# Designing a minibinder for adenosylmethionine-8-amino-7-oxononanoate aminotransferase

The target is adenosylmethionine-8-amino-7-oxononanoate aminotransferase from Planctomycetota.

Target sequence, possibly a single domain: MAAKITGSVVDISPSGDLITDLTAERLVGIGHSEETKIVVDDEFETFGIYGPEHQQPEMTLIAILEDGQPLRLHLVSDSASMMLGVKKGAPVQVH

Starting binder sequence: SEREELIRIIKKLLELVDELLEEVEDNEEIRRRLKFIKRVLRRLLRIVEEEDDDEEWIEWIIKRLKKLVRILLEIQEEKKERRRRKEDD

Predicted complex (target, then binder):
């Protein structure tokens, strides 16, 4: 039995990050490991949930969870919104 | 035309990604990165095929394609280095 949480993109940051409505509280039942799968807009996949101090190469989509903030999707060195064509309302699934 | 040339370049990059995906063995991190790049290239192709020819739009595409070429060449070189190390052992 695999846990699955579905949220959505609710805002786009000035830098193009995809702000979701997936709070830490909503993600409690999901493992926060390198195997945690996040699917954005039913098309773009990334794995793992990172803190704000990541070291990932450019053009890598990552999910970031900071204290007191919902999960957001960040594309290293570029705009996730523009590069992926993802707008407010897009589904976000966490497995 | 510029549109036709961009389409040709993107399609060649998609072929390179597919070749690299066939040759990625035990490196799940590289495989995941290549799959993501493939989806990005497909999006860029859709943009080039569907949008009006705007100098800013074309310039934006070209800048991203240059980044992707550099990244794909780096992945290709990393694969060659790993193969050489295995053969030398």
């Amino acid at each position: 039995m695999a846990a699955k949480i579905t949220g959505s993109v609710v805002d786009i940051s000035p830098s193009g990050d995809l702000i979701t409505d997936l709070t830490a509280e909503r993600l409690v039942g999901i493992g926060h490991s390198e195997e945690t799968k996040i699917v954005v807009d039913d098309e773009f996949e990334t794995f793992g949930i990172y803190g704000p101090e990541h070291q990932q190469p450019e053009m890598t989509l990552i999910a970031i969870l900071e204290d007191g903030q919902p999960l957001r999707l960040h594309l290293v060195s570029d705009s996730a919104s523009m590069m992926l064509g993802v707008k407010k309302g897009a589904p976000v699934q966490v497995h | 035309s510029e549109r036709e040339e961009l389409i040709r370049i993107i399609k060649k990059l998609l072929e390179l990604v597919d070749e690299l995906l066939e040759e990625v063995e035990d490196n799940e991190e590289i495989r995941r990165r290549l799959k993501f790049i493939k989806r990005v290239l497909r999006r860029l192709l859709r943009i080039v095929e569907e949008e009006d020819d705007d100098e800013e739009w074309i310039e934006w595409i070209i800048k991203r394609l240059k980044k992707l070429v550099r990244i794909l060449l780096e992945i290709q070189e990393e694969k060659k280095e790993r193969r050489r190390r295995k053969e030398d052992d």

Every structure and every verdict on binding here comes from computation rather than measurement.

## Around the target's D78, M83 and E43

R64K in the starting binder: keep or toss, as far as binding goes?

Result: Keep; predicted binding improves, and this design becomes the baseline, the best so far, on which further substitutions are made. On binder helix 3, lysine does what arginine did, forming a salt bridge with the target's D78 and resting against its M83. The contacts do not explain the gain.

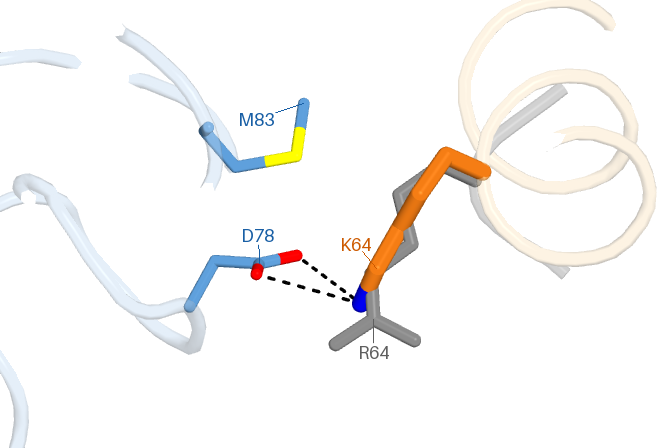
R64K beside the target's D78 and M83, with the old side chain in gray, the new one in orange and target residues in blue. Each close-up shows one of several predicted models, with close polar atoms joined by dashes; the text counts only contacts that most of the models share.

Does the design with R39K, V40I and I58L hold onto the target as well as the baseline?

Result: Yes, and it is predicted to hold even better, so all three substitutions join R64K in the baseline. On helix 2, K39 keeps arginine's hydrogen bond to the target's E43 backbone and its packing against F44, but gives up the salt bridge with E45. V40 only grazed the target, whereas the larger I40 settles against its M83, which the binder's R43 stops packing against. Position 58, on helix 3, has no steady contact either way. Better hydrophobic packing may help, but no single substitution can be credited.

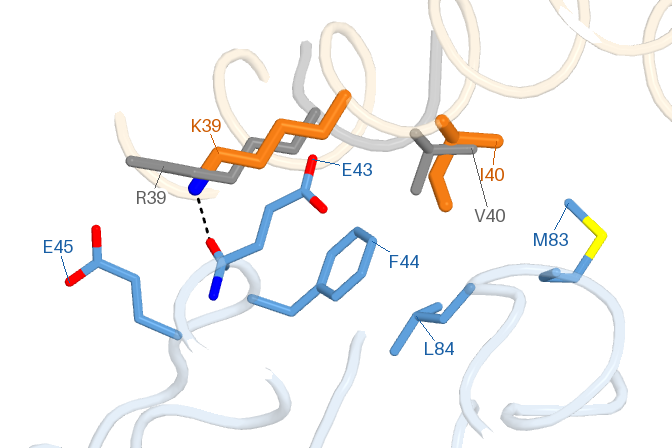
R39K and V40I with the target's E43, F44, E45, M83 and L84.

Where does R43F stand relative to the baseline?

Result: Far behind in predicted binding. From helix 2, the binder's R43 donates hydrogen bonds to the target backbone at M82 and M83 while lying against L84 and G85. Phenylalanine packs against the target's M83, L84 and G85, but its ring has no such donor. Losing those bonds probably costs more than the added packing returns.

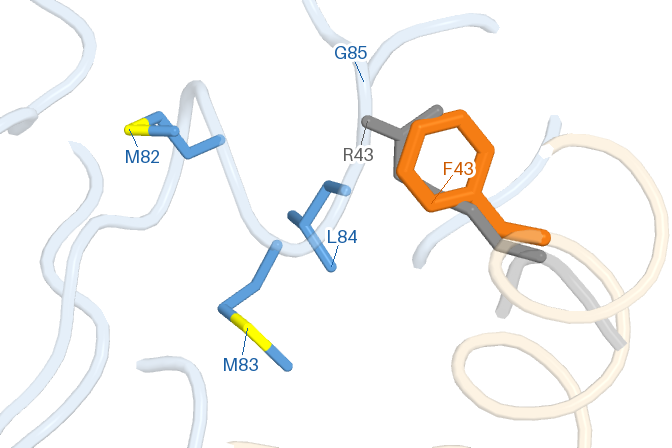
R43F with the target's M82, M83, L84 and G85.

## The hydrophobic patch and its edges

Is F36Y one to keep or to toss?

Result: Toss; predicted binding worsens sharply. The binder's F36, on helix 2, sits among the target's F44, M59, L61, L75 and L84. Tyrosine hydrogen-bonds to the target's E45 backbone and still meets F44 and L61, but loses M59, L75 and L84. Its hydroxyl seems to draw the ring out of a snug hydrophobic seat.

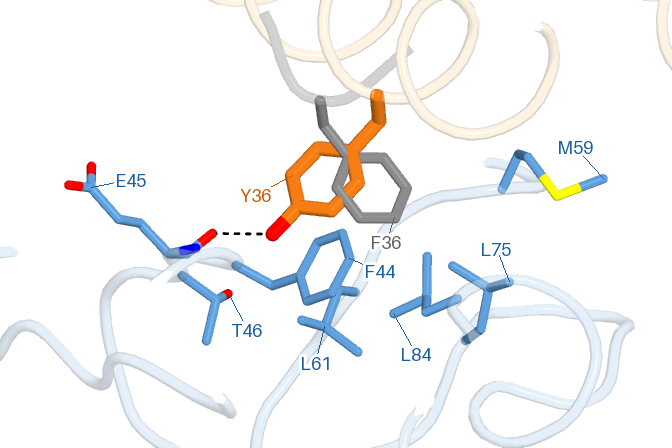
F36Y with the target's F44, E45, M59, L61, L75 and L84.

With E22V, L44F and W57I, does the binder grip as well as before?

Result: Yes, about as well in the prediction, and the baseline stays. Position 22, on helix 1, makes no steady contact in either form. The binder's new F44, on helix 2, reaches the target's M83, while W57I, on helix 3, removes packing against its M82. These changes may offset each other, or each may matter little.

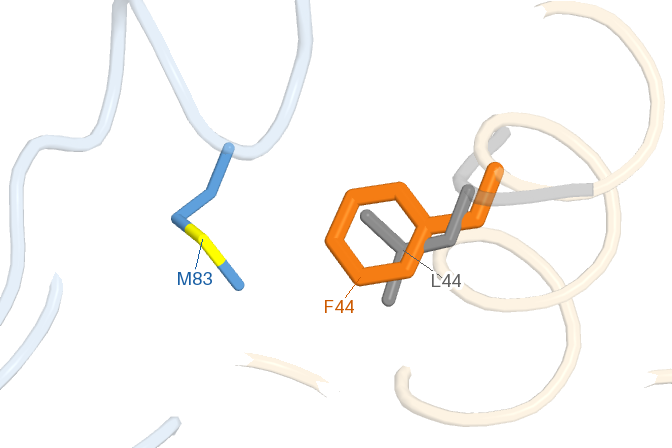
L44F beside the target's M83.

How does R33Q compare with the baseline?

Result: It falls behind in predicted binding. R33, on binder helix 2, lies along the target's P57 and hydrogen-bonds to the backbone of E58. The shorter glutamine merely brushes E58, which suggests that this loop calls for arginine's reach.

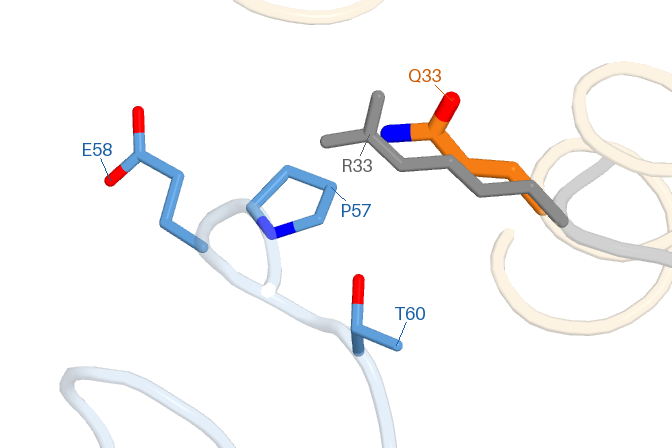
R33Q with the target's P57, E58 and T60.

Keep or toss E28I?

Result: Either; predicted binding is essentially unaffected, and the substitution is not carried forward. Neither side chain at this helix 2 position contacts the target steadily. A salt bridge appears between the binder's R32 and the target's E34, without evident benefit.

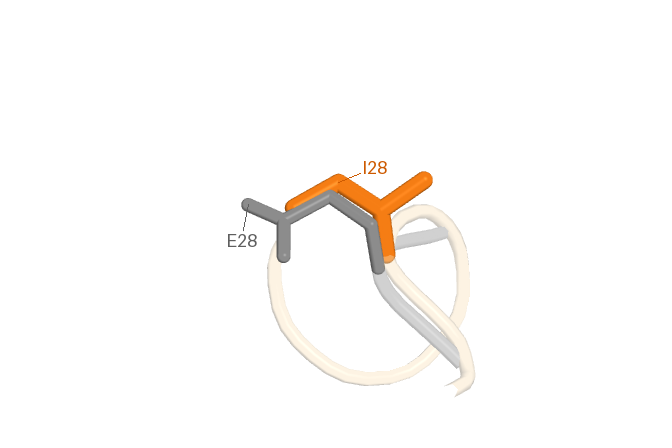
E28I, with no target residue near enough to draw.

Does the design with F36L, R43N and L68F hold on as well as the baseline?

Result: No, it is predicted to hold far less well. L36 touches the target's T60 and L61 but loses the rest of phenylalanine's patch. N43 keeps the hydrogen bond to the target's M83 backbone, losing the one to M82 and the packing on L84 and G85. On helix 3, F68 adds the target's M83 to leucine's contact with M59. The smaller residues at 36 and 43 are plausible causes, though their effects cannot be separated.

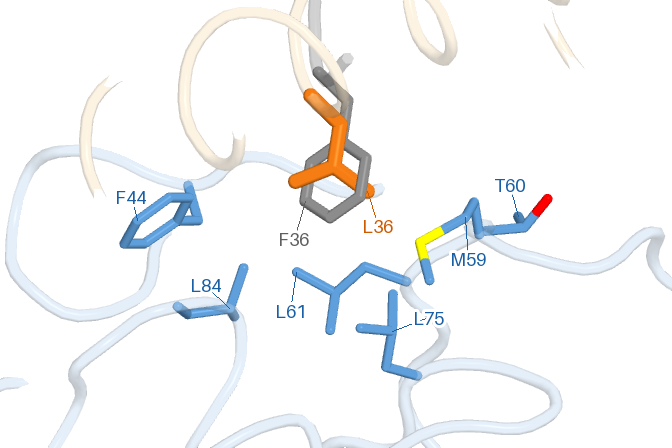
F36L with the target's F44, M59, T60, L61, L75 and L84.

Where does L44F alone stand against the baseline?

Result: Roughly level in predicted binding, so it is not adopted. Leucine has no steady contact, and phenylalanine again reaches the target's M83. Meanwhile the binder's R43 trades its hydrogen bond to the target's M83 backbone for one to L84. The extra packing brings no net gain.

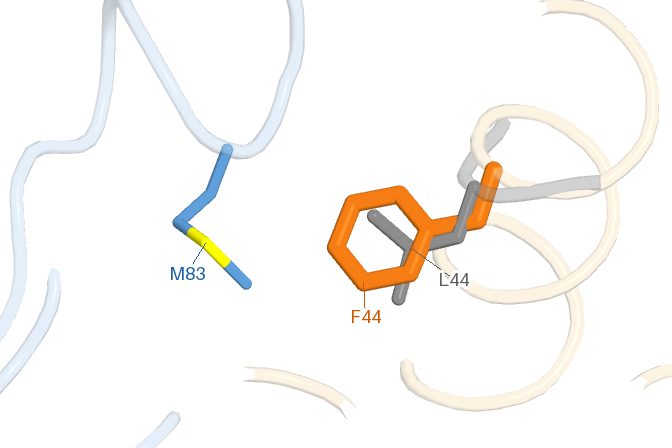
L44F next to the target's M83.

R32Y, I40A and R43K together: keep or toss?

Result: Toss; predicted binding is much worse, and the model cannot place the binder with confidence. In the baseline, these helix 2 residues meet the target at F47, at M83 and along M82 to G85, respectively. Alanine offers less hydrophobic surface than isoleucine, and lysine lacks arginine's broad hydrogen-bonding head. Without a reliable pose, however, any explanation is a guess.

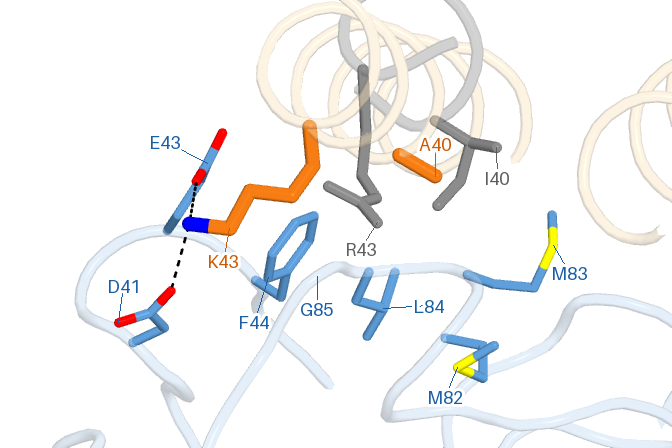
R43K and I40A with the target's E43, F44, M82, M83, L84 and G85.

Does R32W hold the target as well as the baseline does?

Result: No, its predicted hold is weaker. R32 rests against the target's F47, and tryptophan spreads across E45, T46 and F47, so lost packing is not the explanation. Perhaps arginine's positive charge suits a surface with the target's acidic E34 and E35 nearby.

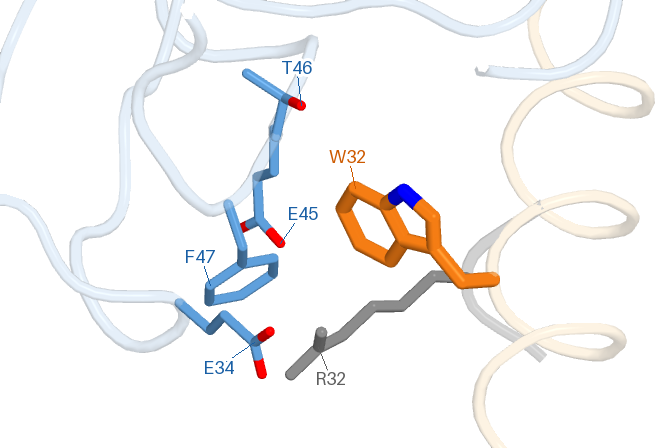
R32W with the target's E34, E45, T46 and F47.

## Helix 3 and the middle of helix 2

How does E81R rank against the baseline?

Result: About level in predicted binding, and the baseline is unchanged. Neither residue at this helix 3 position has steady contact with the target, which is probably why reversing the charge matters so little.

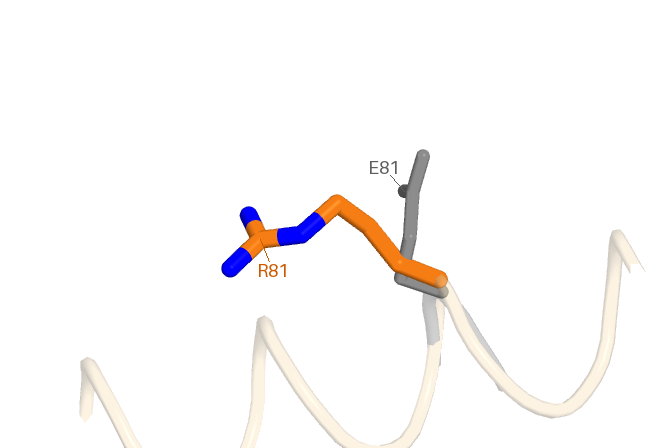
E81R, with no target residue close enough to show.

Should F36L, K39R and K67W be kept or tossed?

Result: Tossed; predicted binding drops steeply. L36 retains the target's F44 and M59 but loses L61, L75 and L84. R39, the starting residue, keeps the hydrogen bond to the target's E43 backbone. On helix 3, K67 forms a salt bridge with the target's D78 and a hydrogen bond to its S77 backbone; tryptophan exchanges these for wider packing and a hydrogen bond to E58. The losses at 36 and 67 could both contribute.

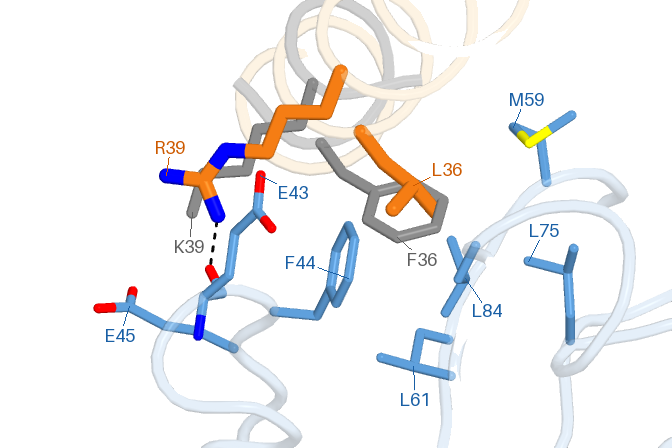
F36L and K39R with the target's E43, F44, M59, L61, L75 and L84.

Does K67Y hold on as well as the baseline?

Result: No, it is predicted to hold less well. Like lysine, tyrosine lies against the target's E58 and M59, and it adds a hydrogen bond to E58. But the links to the target's S77 and D78 vanish, and the binder's K64 and I71 lose some packing. A flexible, positively charged side chain appears to suit this acidic spot better than a neutral ring.

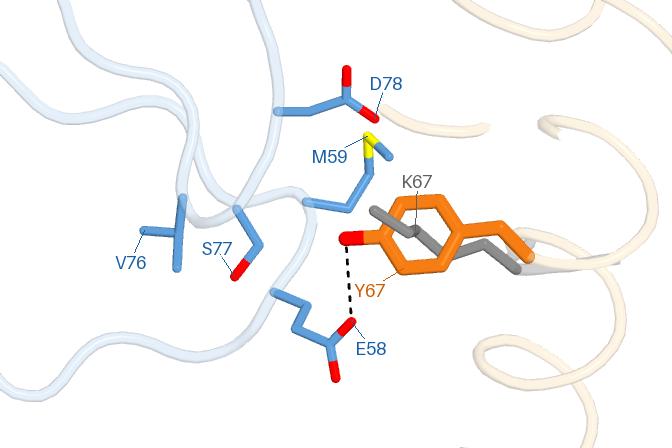
K67Y with the target's E58, M59, S77 and D78.

Where does R43M stand relative to the baseline?

Result: Far behind in predicted binding. Methionine is long and flexible like arginine and packs against the target's M83 and L84, yet it cannot donate hydrogen bonds to the backbone at M82 and M83. As with phenylalanine, hydrophobic contact seems a poor replacement for them.

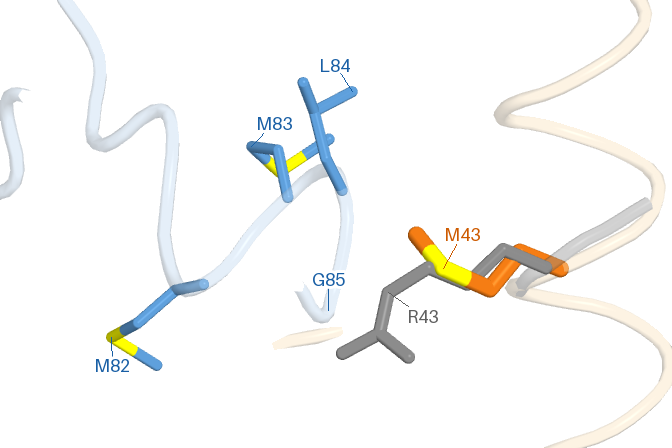
R43M with the target's M82, M83, L84 and G85.

Keep or toss the combination of K39F, K67L and I71L?

Result: Toss; predicted binding is much weaker. F39 loses the hydrogen bond to the target's E43 backbone and hardly reaches its F44. L67 still packs against the target's E58 and M59 but cannot bond with S77 or D78. On helix 3, L71 keeps the target's M59 and loses E58, and the binder's F36 also slips off the target's F44. Removing both lysines' polar links is a likely cause, though no substitution is isolated here.

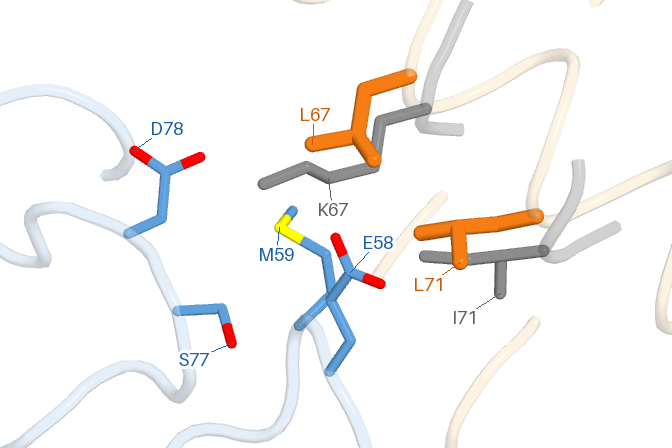
K67L and I71L with the target's E58, M59, S77 and D78.

Does I40M hold the target as well as before?

Result: Yes, about as well by prediction, and I40 stays in the baseline. Methionine keeps isoleucine's contact with the target's M83 and also reaches M59, while the binder's F36 loses M59. One hydrophobic contact may simply replace another.

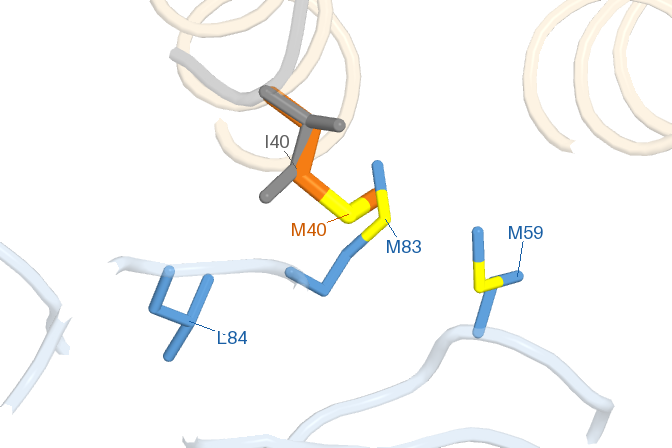
I40M with the target's M59, M83 and L84.

## Near the target's G85 and F47

How does the design with R43H, E50K and I71V compare with the baseline?

Result: It trails in predicted binding. H43 still lies against the target's L84 and G85, but hydrogen-bonds to the G85 backbone in place of M82 and M83. Position 50, on helix 2, has no steady contact either way, and V71 keeps isoleucine's contacts with the target's E58 and M59. The binder's I40 shifts from the target's M83 to L84. The altered bonding at 43 is a plausible cause, but is not tested alone.

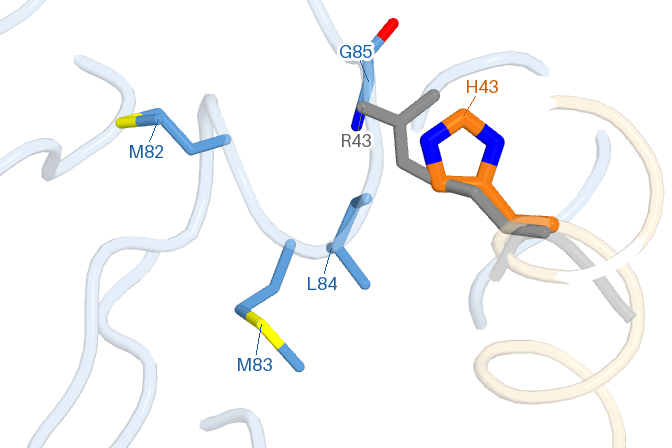
R43H with the target's M82, M83, L84 and G85.

R32H: keep or toss?

Result: Toss; predicted binding worsens. Histidine rests against the target's F47 just as arginine does, so the contacts do not account for the drop. Like tryptophan, it is largely uncharged, which fits a preference for positive charge here without proving it.

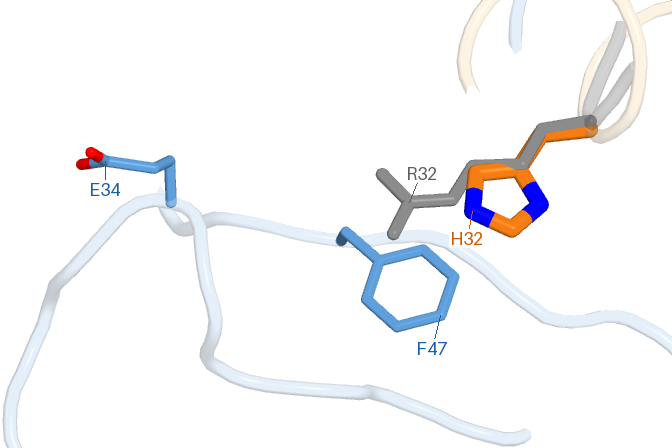
R32H with the target's E34 and F47.

## What this target wants from a binder

The best design overall carries R39K, V40I, I58L and R64K. It is predicted to bind better than the starting design, and its interface is modelled with confidence.

Final binder sequence: SEREELIRIIKKLLELVDELLEEVEDNEEIRRRLKFIKKILRRLLRIVEEEDDDEEWLEWIIKKLKKLVRILLEIQEEKKERRRRKEDD

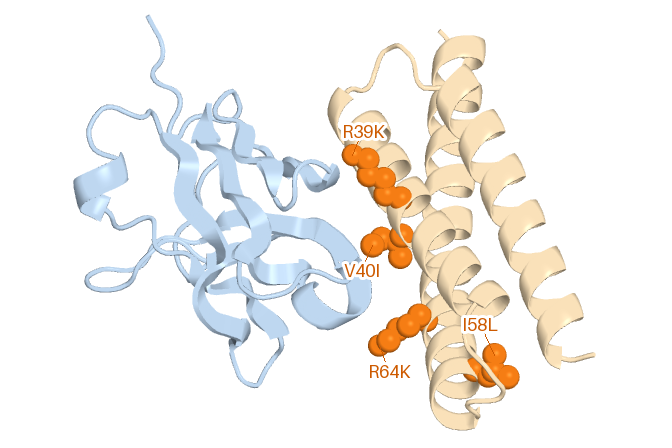
The whole final complex, with the target in pale blue, the binder in pale orange and side chains that differ from the start as orange spheres.

The predictions favor a hydrophobic center ringed by long, positively charged side chains. On binder helix 2, they favor phenylalanine at 36, filling the patch formed by the target's F44, M59, L61, L75 and L84, and isoleucine or methionine at 40 against its M83. They strongly favor arginine at 43, bonding to the target backbone at M82 and M83. Arginine is also preferred at 33, by the target's P57 and E58, and at 32, by its F47. Lysine at 39 reaches the target's E43 backbone, though it is only tested alongside other substitutions.

On helix 3, the predictions favor lysines at 64 and 67, both paired with the target's D78. The binder's W57, W60, L68 and I71 pack against the target's methionines, and R70 pairs with its E58, but none of these positions is tested alone.

The predictions argue against adding a hydroxyl at 36, and designs with the smaller leucine there also fare poorly. They discourage rings at 32, a shorter side chain at 33, and trading the polar links at 43 or 67 for hydrophobic bulk. Substitutions away from the interface, such as E28I and E81R, and extra packing from L44F bring no predicted gain.